# Changes to a minibinder against a Flavobacterium rakeshii protein

The target was the VCBS repeat-containing protein from Flavobacterium rakeshii.

Target sequence: MKFFFYTAVAIVCLASCNNKTQDKTLAKADITTEKDTLILSKKFNDNIVVGDFDGDTQKDSAFLMLNTQNNLHAIKIKYHSGNTDILGGGNSIVGNKKFTDAGLGIFKIAPKDHIYFNNVGVDGDILREEDVKDEDKIKLPNDGIFLHYKESCGGGIIYNENGTYKWIIQE

Starting minibinder sequence: SLEEAFEDVREIMMPVPYKEIKKGKEEALKKLGDKYPPEVEKVLDKFVKHAEEKYKKAKEAEAQ

Predicted starting complex, target first:
């Protein structure tokens, strides 16, 4: 009988510690399911970009994240407001197109003070600036994010236009 | 559709290194087969031309 009493006391002590751990575990479980999947990528030299990505004149941060479940890269944008958006790392849509992997190699700011254009025409032509009408040139509403392969054609610019993410083709 | 064919070509060709671009075209033609009209090969040829121009510019910049 006394042996079982000492065992019960030990269990009660563990239960007391579990109350505080339980609170942290519940809060962590609500957050960590999403966060434990994504980690900051160390695959490339550049994995953080700072700019004004929503046009509020405050500096925001974009992070190149690795999804550890599928090994695809995502962009995590932390706005000055505290809002966070995640693009890629699996199924996501940008500019009505599937956007799954941000890990192209190059991850840089696309400054809003530049003029851009989609450099692929409707028939698959590669366009130069002289081929593009002024009305088809794109002035960003705020900074964007440039993604590109280092020594290959593929890439583009992602930017936020009034809460909607859009893509500019940069082949 | 023709638009879907152009997108399939771009997705195959985007990661192909510039110096391997002609081999990439051959592999893309094999993957796409005869399911798309001959305009697909025109798009592949435009990618090859574009990649070769990018490679030439990069080599010229190194020489300067």
């Amino acid at each position: 009988m006394k042996f079982f009493f000492y065992t019960a006391v030990a269990i009660v002590c563990l239960a007391s510690c579990n109350n505080k751990t339980q609170d942290k575990t519940l809060a962590k479980a609500d957050i960590t399911t999403e966060k434990d999947t994504l980690i900051l990528s160390k695959k490339f030299n550049d994995n953080i970009v700072v700019g004004d990505f929503d046009g509020d004149t405050q500096k925001d941060s974009a992070f190149l994240m690795l999804n550890t479940q599928n090994n695809l890269h995502a962009i995590k944008i932390k706005y000055h407001s505290g809002n966070t958006d995640i693009l890629g790392g699996g199924n996501s849509i940008v500019g009505n197109k599937k956007f799954t992997d941000a890990g192209l190699g190059i991850f840089k700011i696309a400054p809003k003070d530049h003029i851009y254009f989609n450099n692929v025409g409707v028939d698959g032509d590669i366009l130069r600036e002289e081929d593009v009408k002024d009305e088809d040139k794109i002035k960003l509403p705020n900074d964007g994010i440039f993604l590109h392969y280092k020594e290959s054609c593929g890439g583009g610019i992602i930017y936020n236009e009034n809460g909607t993410y859009k893509w500019i083709i940069q082949e | 559709s023709l638009e879907e064919a152009f997108e399939d070509v771009r997705e195959i060709m985007m990661p192909v290194p510039y110096k391997e671009i002609k081999k990439g075209k051959e592999e893309a033609l094999k993957k796409l087969g005869d399911k798309y009209p001959p305009e697909v090969e025109k798009v592949l040829d435009k990618f090859v031309k574009h990649a070769e121009e990018k490679y030439k510019k990069a080599k010229e910049a190194e020489a300067q």

All structures and outcomes below were predicted by computation, and none was measured in an experiment.

## Trial 1: P15K

P15K, at the end of the binder's first helix, was predicted to improve binding over the starting design. Like the proline, the lysine rested against target Y149 and hydrogen-bonded through its backbone to target S152, while binder F47 lost contact with target E171. These contacts did not explain the gain, though removing proline may have eased the local backbone. The variant became the template, the design on which further changes were made.

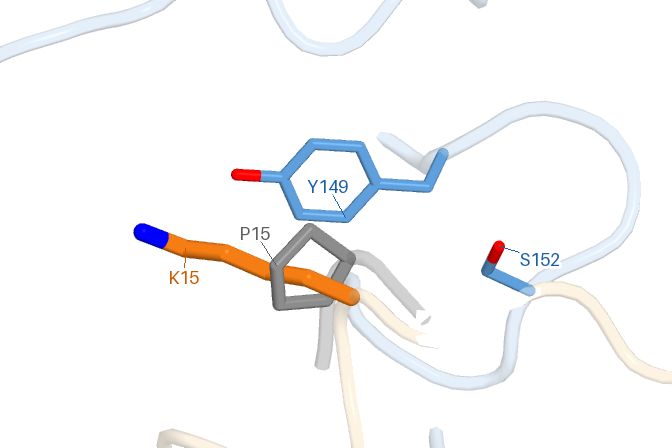
P15K beside target Y149 and S152, with the old side chain in gray, the new one in orange and target residues in blue. Here and below, any dashes link polar atoms that lie close in one sampled model; the discussion ignores those that don't recur across predictions.

## Trial 2: F6K/R10F

With F6K/R10F in the first helix, predicted affinity was far lower than the template's. Binder F6 had lain against target D123, and binder R10 had touched target V120 while forming a salt bridge with target E171. The variant could not be placed reliably on the target. Phenylalanine cannot replace that charge pairing, which may have mattered, but the two changes were not separated.

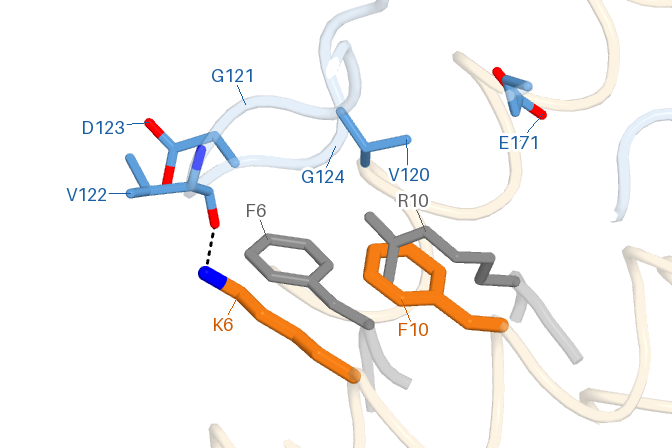
F6K/R10F with target V120 through G124 and E171.

## Trial 3: M14P/P17Y

M14P/P17Y was predicted to be strongly deleterious. The backbone of binder M14 had hydrogen-bonded to those of target C153 and G154, whereas binder P17, in the following loop, only grazed target E151 and S152. No dependable binding geometry emerged. Proline lacks an amide hydrogen and restricts the backbone, so it may have disrupted the pairing at position 14, although the tyrosine could also have contributed.

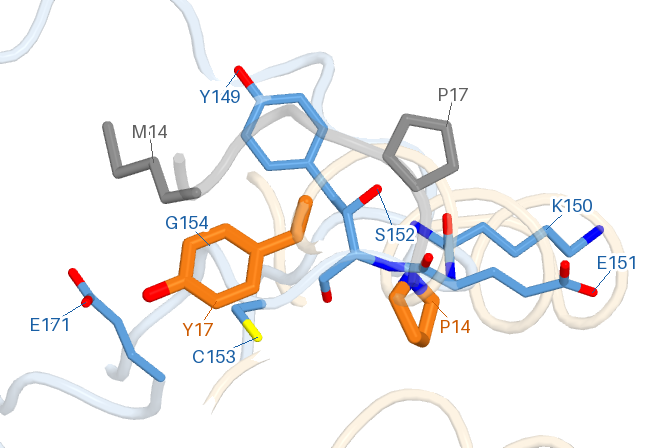
M14P/P17Y laid onto the template's pose, near target Y149 through G154.

## Trial 4: R10M/V16T

The R10M/V16T variant was predicted to bind more weakly. Methionine kept a long side chain at binder position 10 but lacked the charge that had paired with target E171. Binder V16, in the loop, had bonded to target S152 through its backbone, which threonine could in principle also do. That made the lost charge the likelier cause, but the variant's placement was too uncertain to show new contacts.

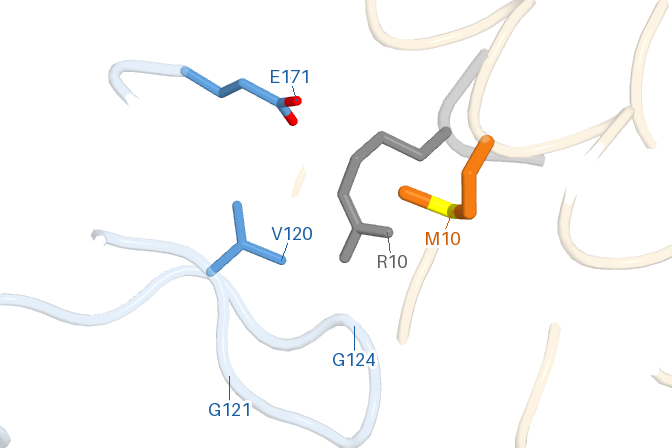
R10M laid onto the template's pose, with target V120, G121, G124 and E171.

## Trial 5: D8Q/V16L

D8Q/V16L left predicted binding essentially unchanged. Neither aspartate nor glutamine at binder position 8, in the first helix, made a lasting contact with the target. Leucine at 16 kept the backbone hydrogen bond to target S152, as might be expected of an interaction that did not use the side chain. Neither change was kept, and the template still carried only P15K.

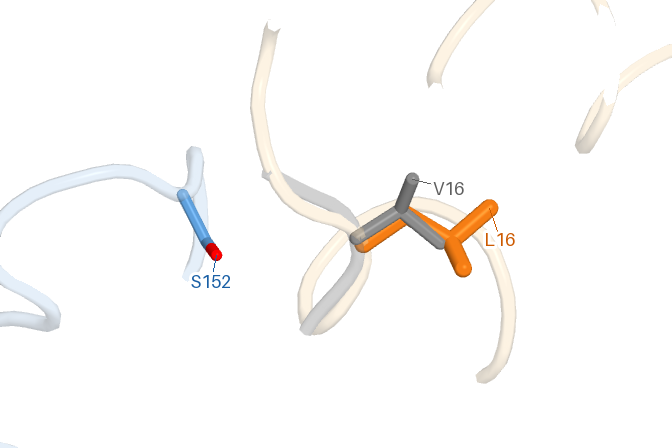
V16L next to target S152.

## Trial 6: R10M/F47W

Predicted affinity was lower for R10M/F47W. The pair again removed the arginine that had bridged to target E171, and it enlarged binder F47, a third-helix residue seated against target I126 and C153. The modelled complex was unreliable, so any crowding by tryptophan could not be distinguished from the loss of charge.

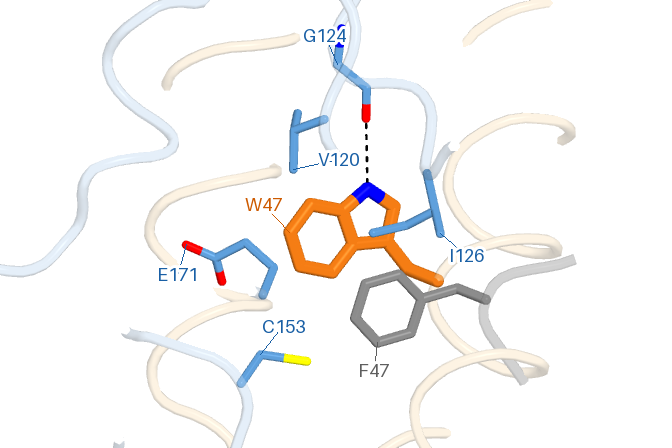
F47W among target I126, C153 and E171.

## Trial 7: E3K/M14G

The E3K/M14G variant was predicted to bind much more tightly. Binder position 3, early in the first helix, had no persistent target contact before or after. Glycine at 14 kept the backbone hydrogen bond to target G154 but gave up methionine's packing there and the bond to target C153. Binder E7 also lost its salt bridge to target K97, and binder F47 its contact with target I126.

These losses did not account for the gain. Glycine may have let the backbones fit more comfortably, and lysine may have suited the acidic site, but neither was tried alone. Both joined P15K in the template.

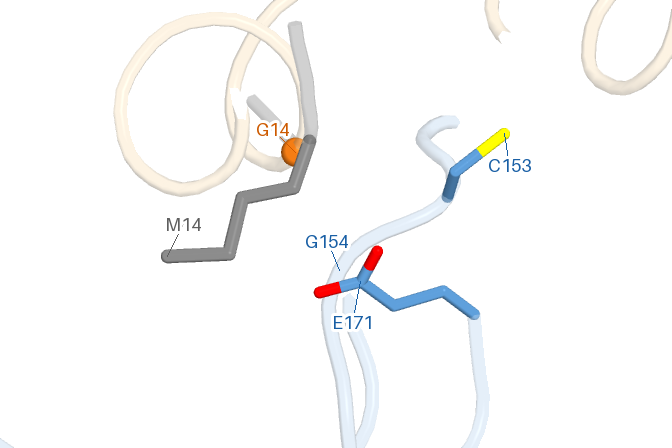
M14G beside target C153, G154 and E171.

## Trial 8: F6L/P17V

F6L/P17V was predicted to be harmful. Leucine at binder position 6 leaned on target G124, where phenylalanine had met target D123. Valine at 17 gained a backbone hydrogen bond to target S152, which proline had only brushed. Target E171 gained contact with binder F47 but lost its salt bridge to binder R10. With such mixed effects, the cause remained unclear.

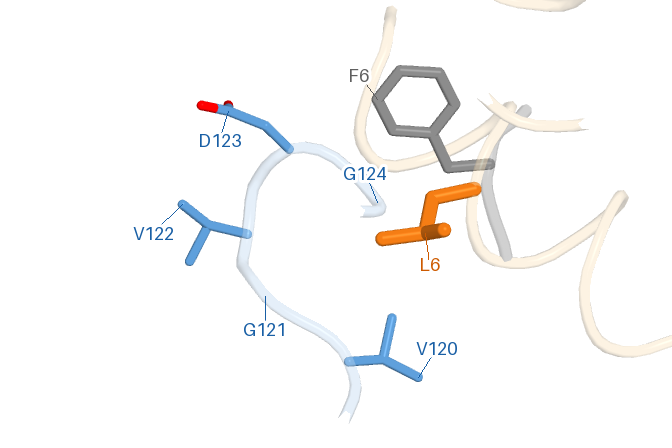
F6L against the target loop from V120 to G124.

## Trial 9: F6S/V16Y

Predicted binding was sharply reduced by F6S/V16Y. The small serine gave up packing against target D123 and only skimmed that loop, while the tyrosine lost valine's backbone hydrogen bond to target S152. Binder K15 lost its own bond to that serine, and binder R10 its salt bridge to target E171. New contacts, including binder E7 with target K97, apparently did not offset a looser hold on both target loops.

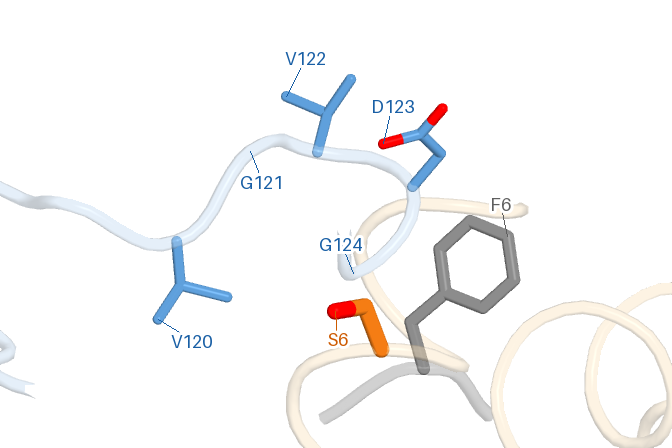
F6S alongside target V120 through G124.

## Trial 10: F6K/F47Y

For F6K/F47Y, predicted affinity was higher. Where phenylalanine had simply rested on target D123, binder K6 hydrogen-bonded to that residue's backbone, lay against target G124 and formed a salt bridge with target D125. Binder Y47 kept the ring contact with target C153, added packing with target I126 and E171, and hydrogen-bonded to the latter.

Binder K3, R10 and K54 also gained hydrogen bonds to the backbones of target V122, G124 and E171, respectively, although losses included the R10 salt bridge and the bond from binder K15 to target S152. An amine and a hydroxyl plausibly suited this acidic, polar surface better than bare rings. Both changes entered the template, their separate shares unresolved.

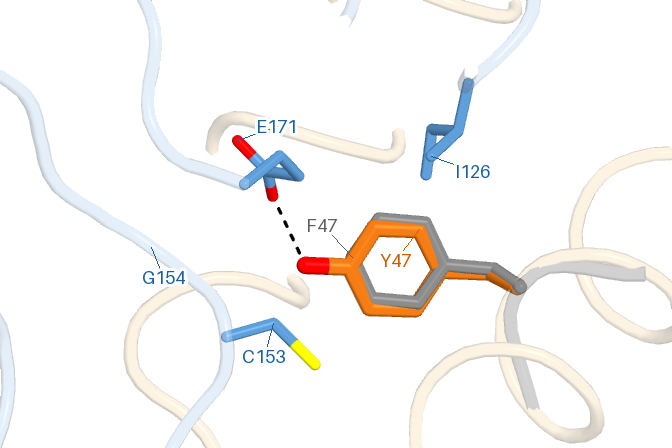
F47Y with target I126, C153, G154 and E171, the old binder laid onto the new pose.

## Trial 11: Y47G/A51V

Y47G/A51V, in the third helix, was predicted to be very harmful. Glycine removed the side chain that had spanned target I126, C153 and E171, while valine added bulk where alanine had scarcely reached target C153. No trustworthy arrangement of the complex was found. Lost packing and glycine's tendency to destabilize the middle of a helix were both plausible causes, as was crowding by valine.

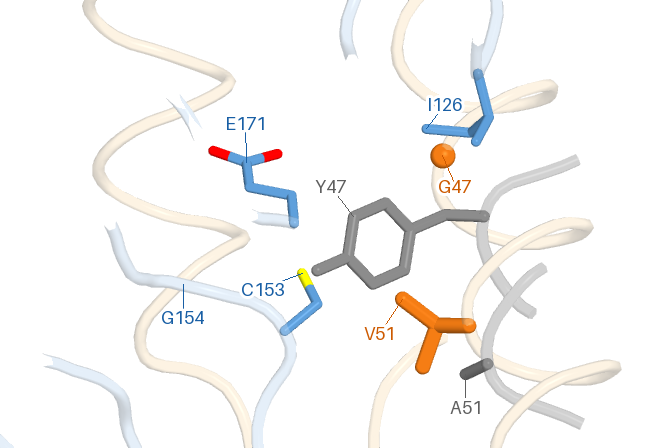
Y47G/A51V near target I126, C153, G154 and E171.

## Trial 12: R10E/Y18D

With R10E/Y18D, the binder was predicted to bind far more weakly. Binder R10 had contacted target V120, G124 and E171. Binder Y18, in the loop, had lain along target E151, S152 and C153, hydrogen-bonding to the backbones of the first two. The new contacts could not be established, but both acids would probably have been repelled by nearby target glutamates, and the ring's packing surface was gone.

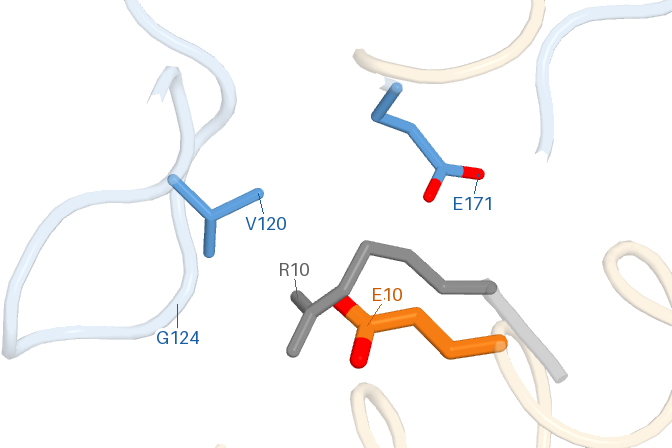
R10E laid onto the template's pose, beside target V120, G124 and E171.

## Trial 13: K6Q

On its own, K6Q reduced predicted binding. Glutamine preserved the hydrogen bond to the target D123 backbone and the contact with target G124, but not the salt bridge to target D125, which passed to binder K46. Binder K3 and R10 lost their hydrogen bonds to the same loop, and binder Y47 parted from target I126. Lysine thus seemed to support the surrounding contacts better than glutamine did.

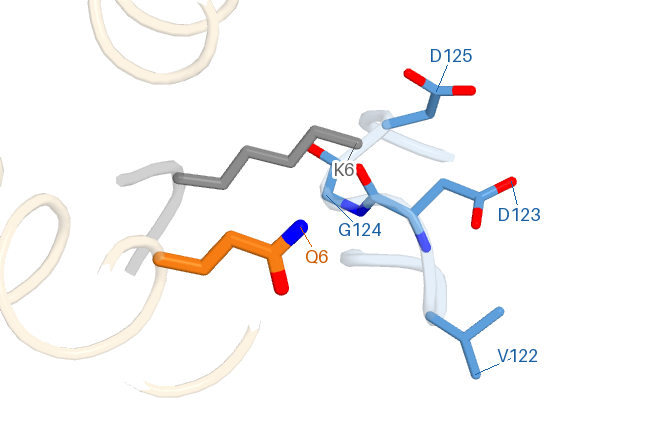
K6Q facing target V122 through D125.

## Trial 14: K6N/K54I

K6N/K54I was predicted to be roughly neutral. Asparagine lost the salt bridge to target D125 but hydrogen-bonded to the backbones of target G121 and V122 and nestled along V122 to G124. Isoleucine, in the third helix, gave up lysine's bonds to the target C153 and E171 backbones, while binder R10 regained its salt bridge to E171. The gains may have balanced the losses, suggesting that neither lysine was indispensable. The template kept K6 and K54.

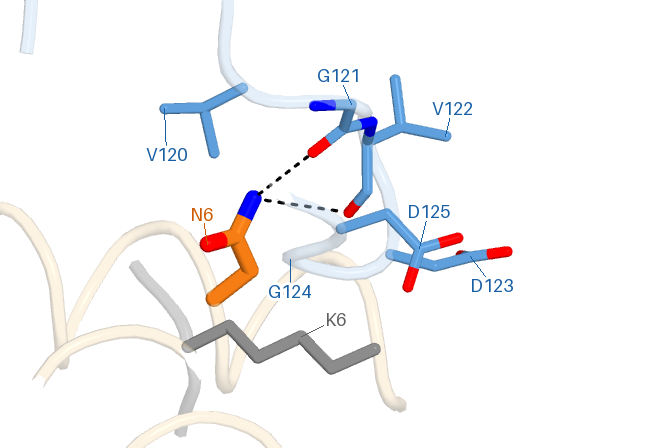
K6N along target V120 through D125.

## Trial 15: R10E

R10E alone was predicted to be highly deleterious. Arginine had touched target V120 and E171 and bonded to the target G124 backbone. Glutamate still lay against E171, bringing two negative charges together. Binder K6 also lost its links to target D123 and D125, and binder K3 its bond to target V122. Repulsion at position 10 probably unsettled the neighboring contacts of the first helix.

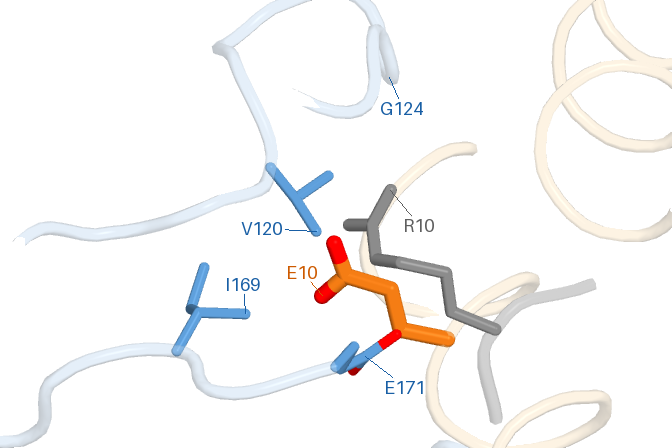
R10E with target V120, G124, I169 and E171.

## Trial 16: Y47F/K54Y

Predicted affinity was much lower after Y47F/K54Y. Phenylalanine still sat against target I126 and C153 but no longer touched or hydrogen-bonded to target E171. Tyrosine at 54 found no stable partner, where lysine had bonded to the target C153 and E171 backbones. Binder R10 recovered its salt bridge, apparently without making up the difference. Since K54 had been replaceable in trial 14, the missing hydroxyl at 47 was a reasonable, unproven suspect.

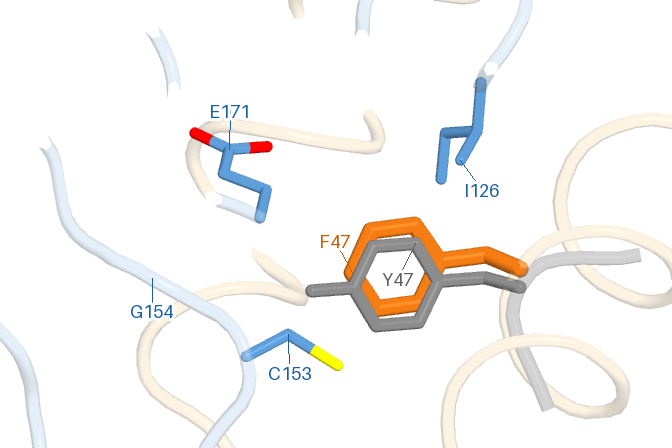
Y47F beside target I126, C153, G154 and E171.

## Trial 17: K15H/Y47R

K15H/Y47R greatly reduced predicted binding. Histidine kept lysine's contact with target Y149 and added a hydrogen bond to it. Arginine at 47 formed a salt bridge with target E171 but lost tyrosine's packing across target I126, C153 and E171. Binder K3, R10 and V16 also lost hydrogen bonds to the target. A complementary charge seemed a poor substitute for the ring, although histidine's part was not isolated.

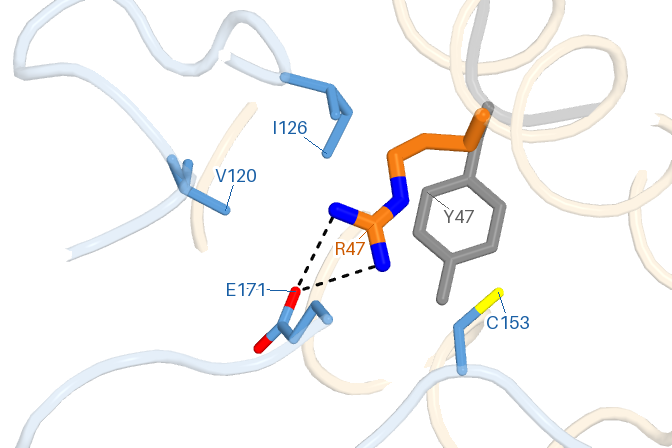
Y47R with target V120, I126, C153 and E171, the old binder laid onto the new pose.

## Trial 18: K3W/A51F

The K3W/A51F variant was predicted to bind much more weakly. Tryptophan traded lysine's hydrogen bond to the target V122 backbone for contact with target D123, and phenylalanine pressed against target C153, which alanine had only grazed. Meanwhile, binder Y18 lost contact with C153, and target E171 lost its packing with binder Y47 and its bond to binder K54. The added bulk may have displaced more useful interactions.

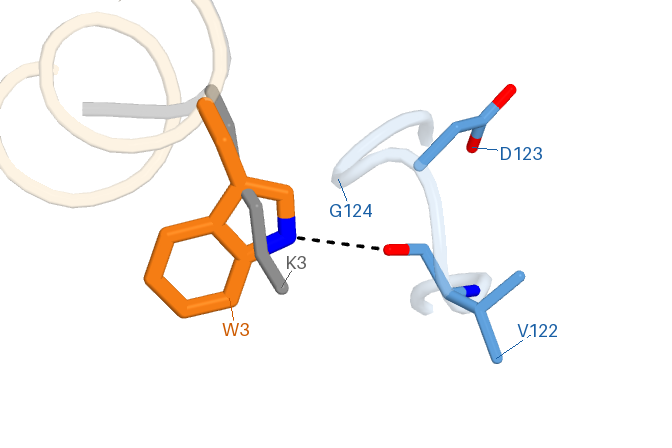
K3W near target V122, D123 and G124.

## Trial 19: Y47F/A51F

Y47F/A51F was predicted to be severely harmful. Binder position 47 again kept target I126 and C153 but let go of target E171. Unlike alanine, binder F51 covered target E151, S152 and C153, the stretch used by binder Y18, which lost its packing with E151 and its bond to the S152 backbone. Both trials with F51 disturbed Y18, suggesting that the rings competed for one surface, though the lost hydroxyl may also have counted here.

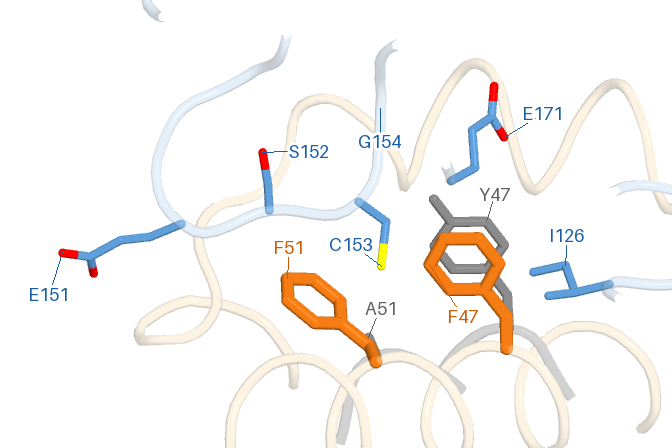
Y47F/A51F with target I126, E151 through G154, and E171.

## Final design: E3K/F6K/M14G/P15K/F47Y

The best design overall was the template established in trial 10. Its predicted affinity was far higher than the starting design's, and its interface was modelled with confidence.

Final sequence: SLKEAKEDVREIMGKVPYKEIKKGKEEALKKLGDKYPPEVEKVLDKYVKHAEEKYKKAKEAEAQ

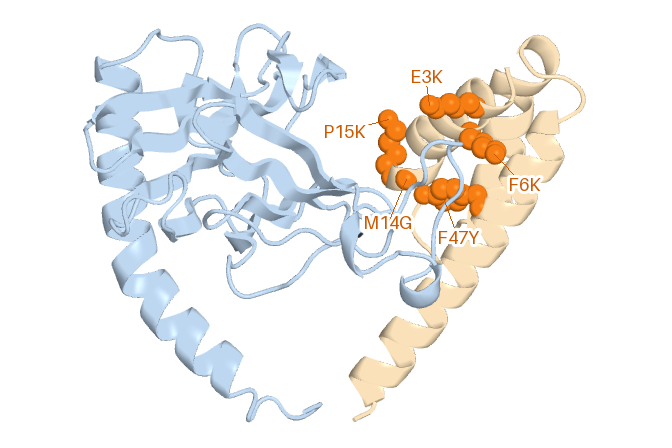
The whole final complex, with the target in pale blue, the binder in pale orange and side chains that differ from the start as orange spheres.

## What the predictions favored

Along the binder's first helix, the predictions favored positively charged hydrogen-bond donors facing the acidic target loop from V120 to D125. Arginine was preferred at 10, where it also met target E171: every variant that replaced it had lower predicted affinity, and glutamate alone was enough for a large loss. Lysine did better than glutamine at 6, although asparagine was tolerated alongside K54I. Lysine at 3 reached the target V122 backbone, but its separate value was unknown.

Around the end of that helix, the favored arrangement was glycine at 14, lysine rather than proline at 15, and tyrosine at 18, set against target Y149 and E151 through G154. Much of this contact ran through backbone hydrogen bonds, which either valine or leucine at 16 preserved.

On the third helix, the predictions favored tyrosine at 47, combining ring packing against target I126 and C153 with a hydrogen bond to target E171. Binder H50 and the more replaceable K54 bonded to the E171 backbone, and position 51 was best left as a small alanine.

The clearest thing to avoid was an acid at binder position 10. Paired changes also argued, less directly, against serine at 6, proline at 14, tyrosine at 16, aspartate at 18, loss of the ring or hydroxyl at 47, and bulky residues at 3 or 51.